Substitutions in a minibinder for a cyanobacterial pyrophosphatase

The target is a non-canonical purine NTP pyrophosphatase from unclassified Cyanobacteriota.

Target sequence: MKIIIGTKNSAKFNRYKTILSQMPNLEVLSLKDIHITLPIIPEDGMTAEENASKKARAYAKYTGLSTLSVDEALYIGGLSPEQQPGTNVRRYKGKELTDDEMLNLYLGIIKDIPPEKRTATWIFAICLVLPNGQEFSEKVELYEKLSEHPSLPIIPGYPLSSLIYSPVIGKIYRDFTPEEESKRLRPIYKKVSKIIQAAKCL

Starting binder: DDDDDDDDEYYRPFTSEEWNEIDKLAKELYKENPEKFKKFAADDDDDDDDDDILFEAKFLAHKIVYRKFRAERYEAYLRRRLQ

Modelled complex:
């Protein structure tokens, strides 16, 4: 079964590539492997789920291949609804931010929030669309905190890993061992496995 | 895009050849001591079944190798910037 990971973000591609590589009988492709001009996909959905499905539908239609696409949303305690990053985690005023720009922006936001309100709710939306238009969707919610004291250097493509604090593990995500990182990713890979199993039953 | 090749190397996805090598080395790492990885994958929560344990054990081995490749790419990027 050929599956495209339908994202232009290298860090997101790498995350889902590592997950799908453990699954039998999958040929995993990037958008660059298709060697075509990609459509511009407006990520104007109100939720991460809407954006993930919009991307997966567009890429599956344009390529004719099964496409897994994802989106993330972040909701920070202590912010008003208008201040929330929401589905615009890497964007500010319509511009995609670099790793350093993201770190500085979120660090500035965090410092203005009382420490007891520095909660982070992460939404990970995952959508697979088959060439026939069938769609399989899952969502993961992670409940973490944010630290005003970044751990450096930045992991490339994961700037907020310098600020995400897990109260369960007692560490900033950047400082996780491979074992600890695998445990944090467990809910995500279980949902991906569920999607792939459902798609293979057709 | 106007970016130089050096900057793109740091953020680019791994190539198919690089992923094949990561996959190969991860399988070798797992095979050296499968029980070590399975012991880690066994969760204290009692909710995992044998298929979940096996997947997680192999995933951990893969994550270890992937992180080494990512670190090596970053180190190479830094050396080019310092020259």
């Amino acid at each position: 079964m050929k599956i495209i990971i339908g994202t232009k973000n290298s860090a997101k591609f790498n995350r889902y590539k590592t997950i799908l590589s453990q699954m039998p009988n999958l040929e995993v492709l990037s958008l660059k492997d298709i060697h075509i001009t990609l459509p511009i996909i407006p990520e104007d959905g109100m939720t991460a789920e809407e954006n993930a499905s919009k991307k997966a539908r567009a890429y599956a239609k344009y390529t004719g291949l099964s496409t897994l696409s994802v989106d993330e949303a972040l909701y920070i305690g202590g912010l008003s609804p208008e201040q929330q990053p929401g589905t615009n985690v890497r964007r500010y005023k319509g511009k995609e931010l670099t790793d350093d720009e993201m770190l500085n922006l979120y660090l500035g936001i965090i410092k203005d929030i009382p420490p007891e309100k520095r909660t982070a709710t992460w939404i990970f939306a995952i959508c697979l669309v088959l060439p026939n238009g069938q769609e399989f969707s899952e969502k993961v919610e992670l409940y973490e905190k944010l630290s005003e004291h970044p751990s450096l250097p930045i992991i490339p493509g994961y700037p907020l890993s310098s600020l995400i604090y897990s109260p369960v593990i007692g560490k900033i995500y950047r400082d996780f061992t491979p074992e600890e990182e695998s445990k944090r990713l467990r809910p995500i890979y279980k949902k991906v496995s569920k999607i792939i199993q459902a798609a293979k039953c057709l | 895009d106007d970016d130089d090749d050096d900057d793109d190397e740091y953020y680019r996805p791994f190539t198919s050849e690089e992923w094949n090598e990561i996959d190969k080395l991860a399988k070798e790492l797992y095979k050296e001591n499968p029980e070590k990885f399975k012991k880690f994958a066994a969760d204290d929560d009692d909710d995992d079944d044998d298929d979940d344990i096996l997947f997680e054990a192999k995933f951990l081995a893969h994550k270890i190798v992937y992180r080494k490749f990512r670190a090596e790419r970053y180190e190479a990027y830094l050396r080019r910037r310092l020259q």

Every structure here, and every gain, loss or tie in binding, is computed rather than measured.

Binder F59 lies among target T18, I19, Q22, S182, L185 and Y189, and binder I64 meets target P178. True or false: F59→Y + I64→L is predicted to bind less well than the starting design. True. Y59 keeps only T18, S182 and L185, and L64 hardly reaches P178. Poorer packing may be responsible, though neither substitution is tested alone.

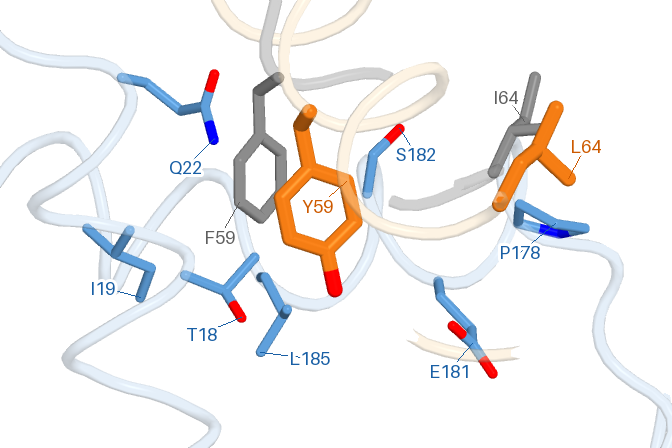
F59→Y + I64→L with target T18, I19, Q22, P178, S182 and L185, showing old side chains in gray, new ones in orange and target residues in blue. Dashes in these pictures mark polar contacts in a single prediction; the text follows the consensus of the predictions, so the two can differ.

Binder L60 rests against target P178 and E179, and binder Y66 against target N14 and T18. If we make L60→F + Y66→F, do we lose predicted affinity? Yes, it falls. F60 keeps both partners, while F66 loses T18. A bulky ring at 60 or the missing hydroxyl at 66 could be the cause.

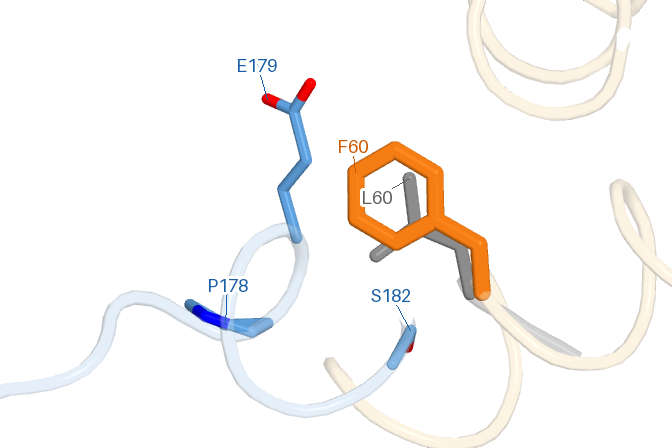
L60→F beside target P178, E179 and S182.

Binder D43 has no steady partner, while L60 covers target P178 and E179. Is modelled binding tighter or looser after D43→E + L60→A? Looser. E43 only grazes target K183, and A60 loses P178. Alanine may be too short to fill this spot, and salt bridges gained elsewhere do not compensate.

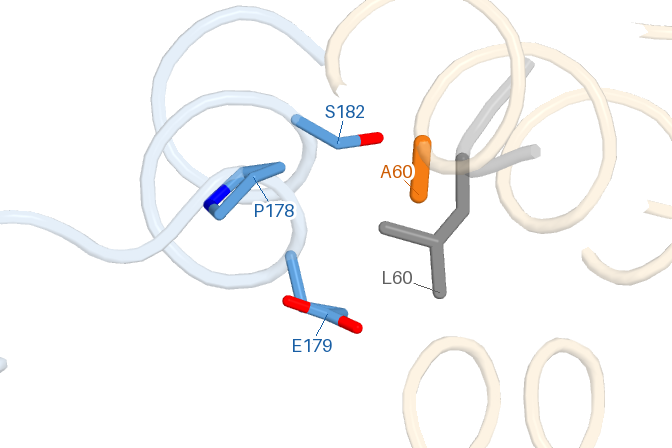
L60→A with target P178, E179 and S182.

Binder Y11 hydrogen-bonds to target S10 and D99 and touches P156. Binder K63 lies against target P178 and forms a salt bridge with E181. True or false: Y11→N + K63→M is predicted to bind less well than the starting design. False; it binds better in the model. N11 retains only the backbone bond to S10, while M63 still contacts P178 and E181. Methionine may offer similar packing without the cost of burying a charge, but either substitution could supply the gain. Both carry forward in the incumbent, the best design so far.

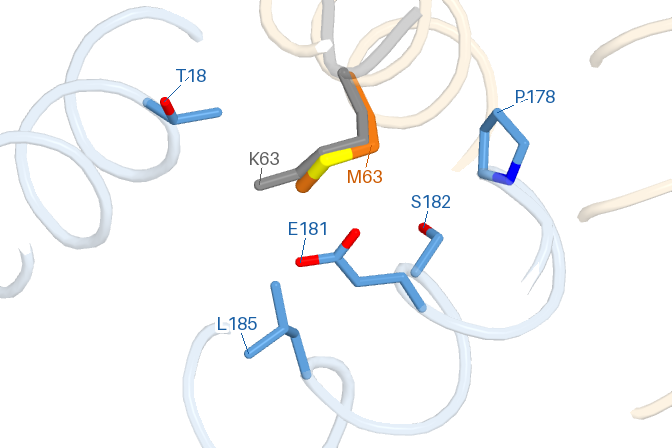
K63→M among target T18, P178, E181, S182 and L185.

Binder D5 has no lasting contact, and binder H62 touches target T18, S21 and Q22. Does D5→S + H62→N cost predicted affinity against the incumbent? No, it is roughly kept. S5 brushes target E96, and N62 holds only Q22, suggesting that histidine's other contacts add little. A tie leaves the incumbent in place.

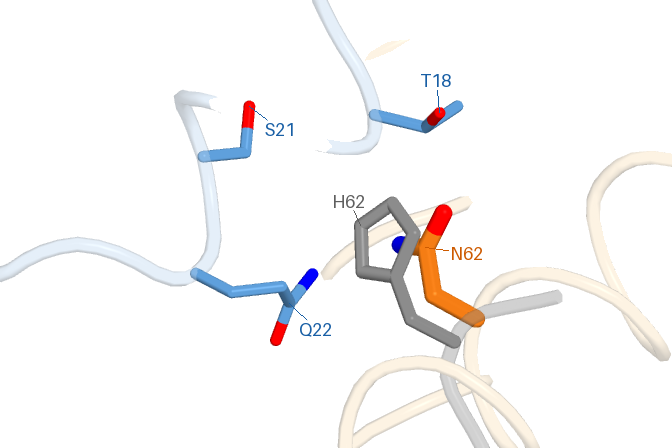
H62→N near target T18, S21 and Q22.

Binder D2 hydrogen-bonds to target T7 and E43 and pairs with K55, while F59 occupies its hollow between target I19 and Y189. Tighter or looser predicted binding after D2→Q + F59→Y? Neither, really. Q2 gives up those bonds, and Y59 keeps all of phenylalanine's partners except L185. Tyrosine seems tolerable in this background, so the earlier loss may owe something to I64→L.

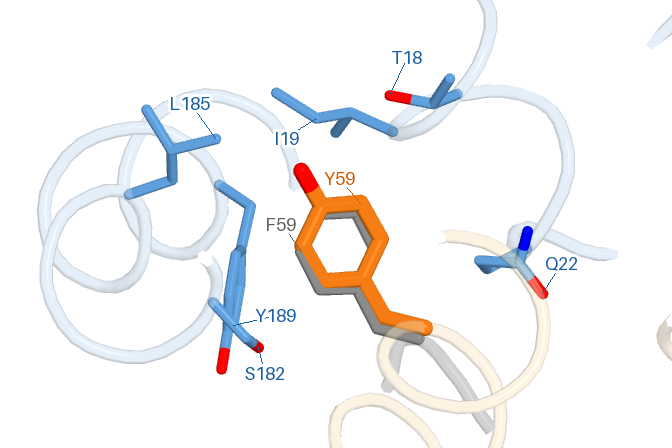
F59→Y amid target T18, I19, Q22, S182, L185 and Y189.

Binder D3 forms a salt bridge with target R91 but sits near the like-charged E43, and binder D46 skims target R186. True or false: D3→A + D46→E lowers predicted affinity. False; it stays about level. A3 touches target E96, and E46 has no steady partner. Losing an attraction and a repulsion together may leave little net change.

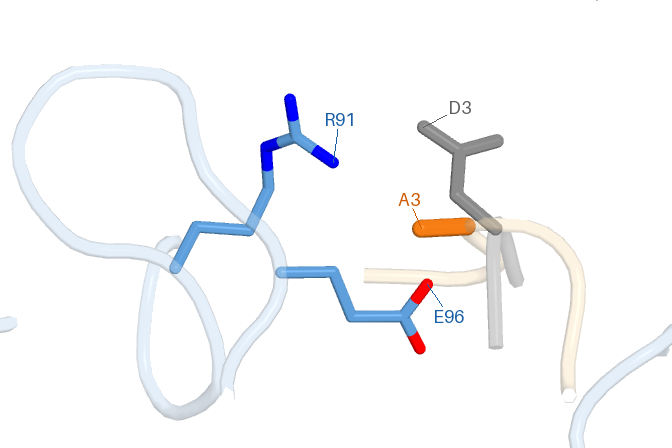
D3→A with target R91 and E96.

Binder D1 hydrogen-bonds to target E43 and R90, and F59 sits in its usual hollow. If we make D1→K + F59→Y, do we lose computed affinity? No, it holds. K1 finds no stable contact, and Y59 again loses only L185. Binder D2 also loses its hydrogen bonds, which suggests that the acidic tail is a weak anchor.

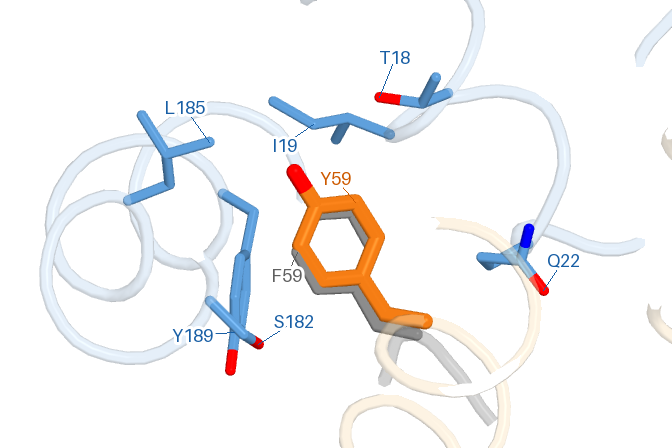
F59→Y surrounded by target T18, I19, Q22, S182, L185 and Y189.

Binder D4 makes a backbone hydrogen bond to target E96 despite their like charges, and H62 meets target T18, S21 and Q22. Tighter or looser in the model after D4→G + H62→Y? Neither. G4 makes only glancing contacts, while Y62 keeps histidine's partners and adds a hydrogen bond to S21. Position 62 appears to accept both smaller and larger polar side chains.

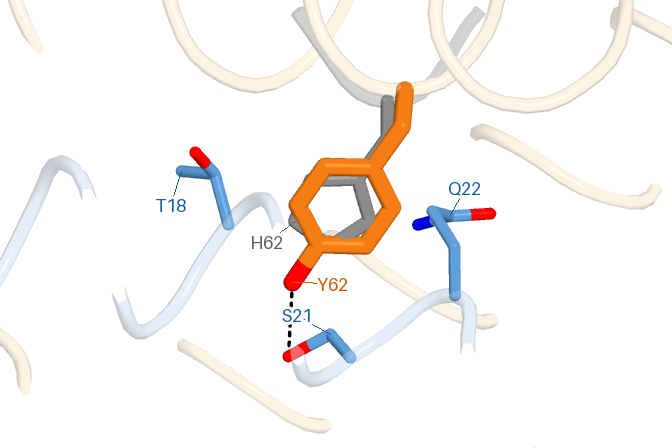
H62→Y against target T18, S21 and Q22.

Neither D5 nor D47 of the binder has a steady partner. True or false: D5→N + D47→K is expected to bind less well than the incumbent. False; it does about as well. N5 grazes target E96, and K47 comes near the positive target R186. A mobile loop may soften that repulsion.

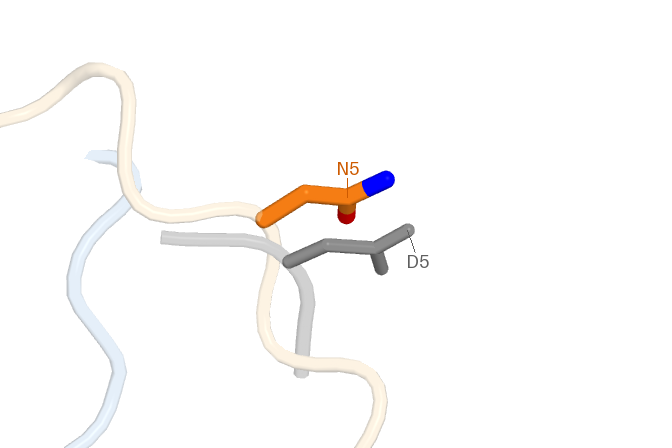
D5→N, with no target residue close enough to draw.

Binder D3 pairs with target R91, and binder F55 lies across target Q22, M23 and Y189. Do we lose predicted affinity with D3→H + F55→K? Yes, it drops. H3 has no steady contact, and K55 trades the ring's packing for a hydrogen bond to target S193. Since the D3 salt bridge was dispensable before, the likelier cause is losing a ring from this largely hydrophobic patch.

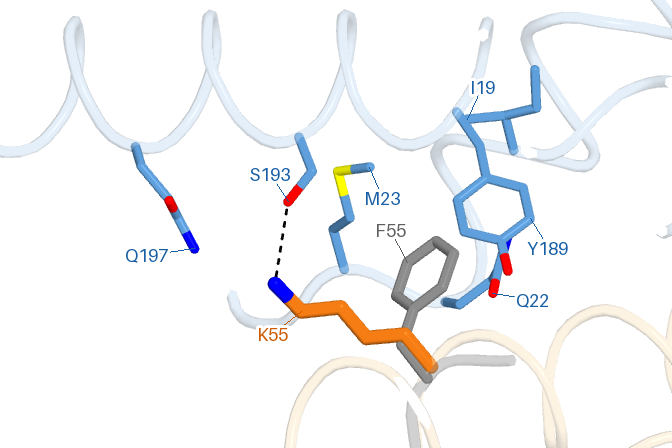
F55→K with target I19, Q22, M23, Y189 and S193.

Binder D1 bonds to target E43 and R90, and in the incumbent Y66 touches target N14. Is predicted binding tighter or looser after D1→E + Y66→E? Looser. E1 keeps only the backbone bond to E43, and E66 moves from N14 to a hydrogen bond with T18. Position 1 has already tolerated lysine, so replacing the tyrosine with a charged side chain is the stronger suspect.

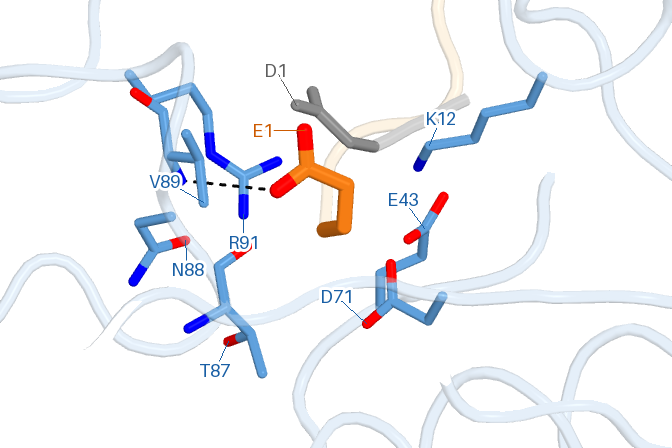
D1→E near target K12, E43, T87, N88, V89 and R91.

Binder D44 lightly touches target K183 and R186, while F55 covers target Q22, M23 and Y189. True or false: D44→E + F55→N weakens modelled binding. True. E44 gains a salt bridge with R186, but N55 loses M23 and scarcely reaches the others. A small polar amide probably cannot replace the ring's broad nonpolar surface.

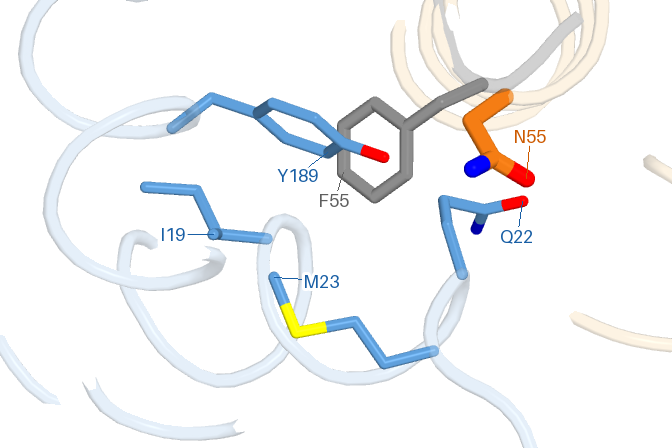
F55→N beside target I19, Q22, M23 and Y189.

Binder R70 rests on target I155, and F55 on target Q22, M23 and Y189. If we make F55→V + R70→H, does predicted affinity fall? Yes, and by a large margin. V55 reaches only Y189, while H70 leaves I155 and just brushes P156. Hydrophobicity without size seems insufficient at 55, though shortening residue 70 may share the blame.

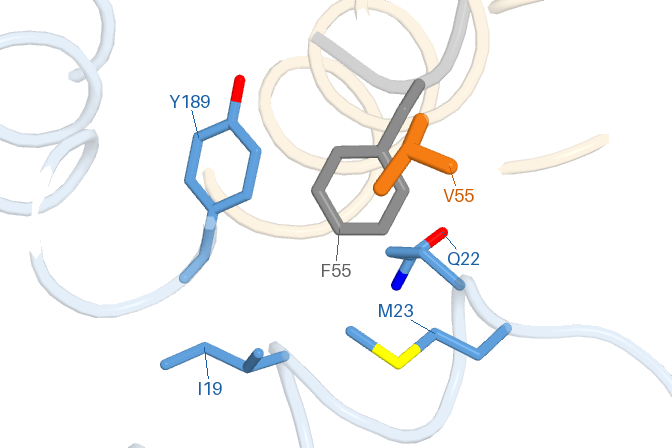
F55→V with target I19, Q22, M23 and Y189.

Binder D2 bonds to target T7, E43 and K55, and binder D6 touches target S10. Tighter or looser computed binding after D2→Y + D6→F? Neither, really. Y2 only skims target K8 and N9, while F6 settles against K8, S10 and K32. The tail apparently swaps one set of contacts for another at little cost.

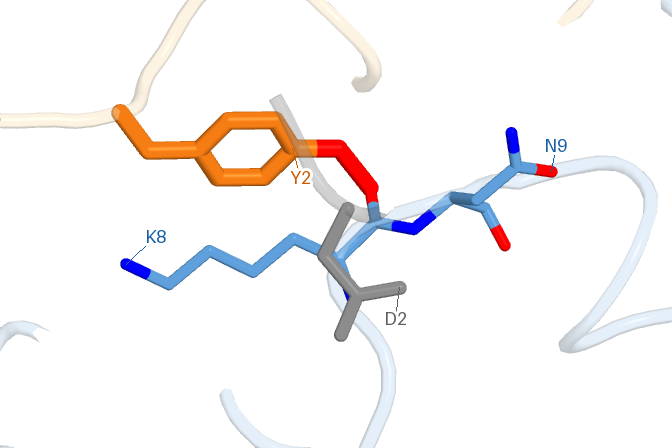
D2→Y near target K8 and N9, with the old binder laid onto the new pose.

Binder P13 contacts target S10 and F13, and binder K58 grazes target Q22. True or false: P13→I + K58→N is predicted to bind less well than the incumbent. False; predicted binding improves. Both new residues keep the same partners, so their contacts do not explain the gain. Isoleucine may suit the F13 ring or free the loop backbone, but its effect is not isolated. This mutant becomes the incumbent.

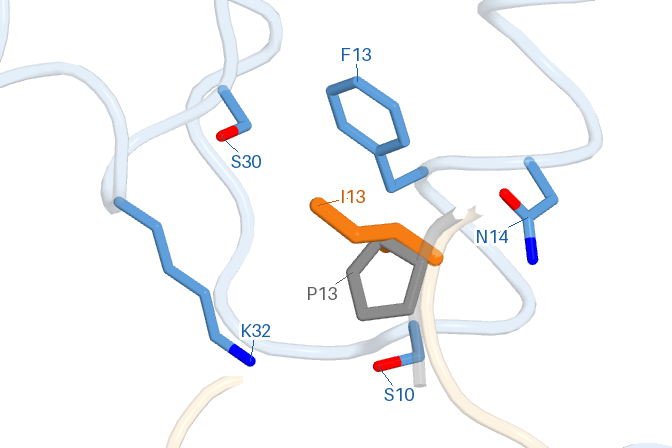
P13→I with target S10, F13, N14, S30 and K32.

In the new incumbent, binder D48 has no steady partner, and L60 still meets target P178 and E179. Does D48→L + L60→A cost predicted affinity? Yes, it does. L48 gains contact with target R186, but A60 again loses P178, which points to missing bulk at 60.

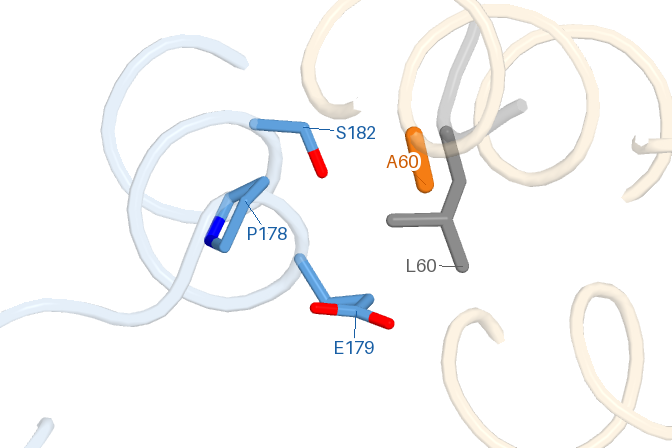
L60→A near target P178, E179 and S182.

Binder K36 makes no lasting contact, whereas L60 spans target P178 and E179. Tighter or looser in the model after K36→F + L60→A? Looser. F36 only brushes E179, and A60 barely reaches E179 and S182. Alanine at 60 has accompanied a loss with three different companion substitutions, making it the probable cause.

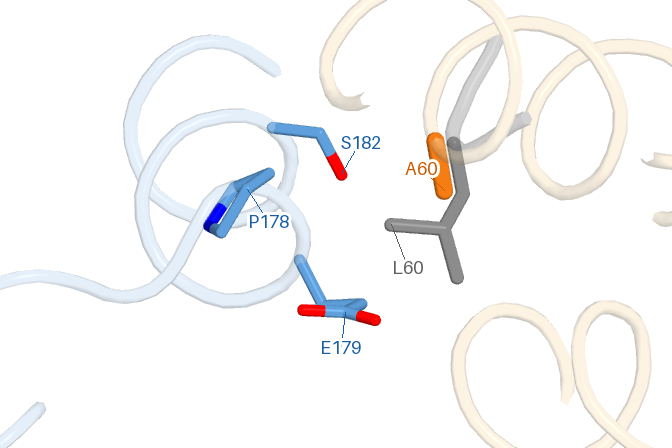
L60→A alongside target P178, E179 and S182.

The best design overall carries Y11→N + P13→I + K58→N + K63→M. It is predicted to bind far better than the starting design, with a confidently modelled interface.

Final binder: DDDDDDDDEYNRIFTSEEWNEIDKLAKELYKENPEKFKKFAADDDDDDDDDDILFEANFLAHMIVYRKFRAERYEAYLRRRLQ

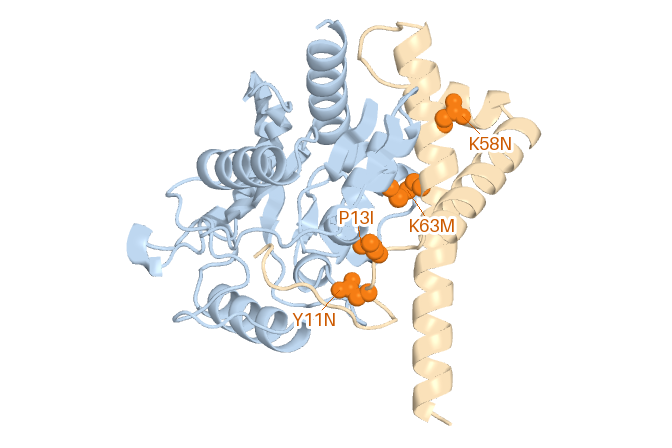
The final complex, with the target in pale blue, the binder in pale orange and the side chains that differ from the start as orange spheres.

The predictions favor a binder whose third helix presents well-fitted hydrophobic side chains. Keep phenylalanine at 55 for target Q22, M23 and Y189, and an aromatic ring at 59. Around target P178, the favored set is leucine at 60, methionine at 63 and isoleucine at 64, with Y66 and R70 retained farther along. N11, I13 and N58 belong to the favored combination, though their separate contributions are unknown. Binder W19, F40, E56 and R67 also make interface contacts but remain untested.

Position 62 and the acidic tail tolerate varied chemistry without predicted gain. The predictions argue against small or charged residues at 55, alanine at 60 and, less firmly, phenylalanine at 60 or replacing Y66. New salt bridges at the edge do not appear to repay lost hydrophobic packing.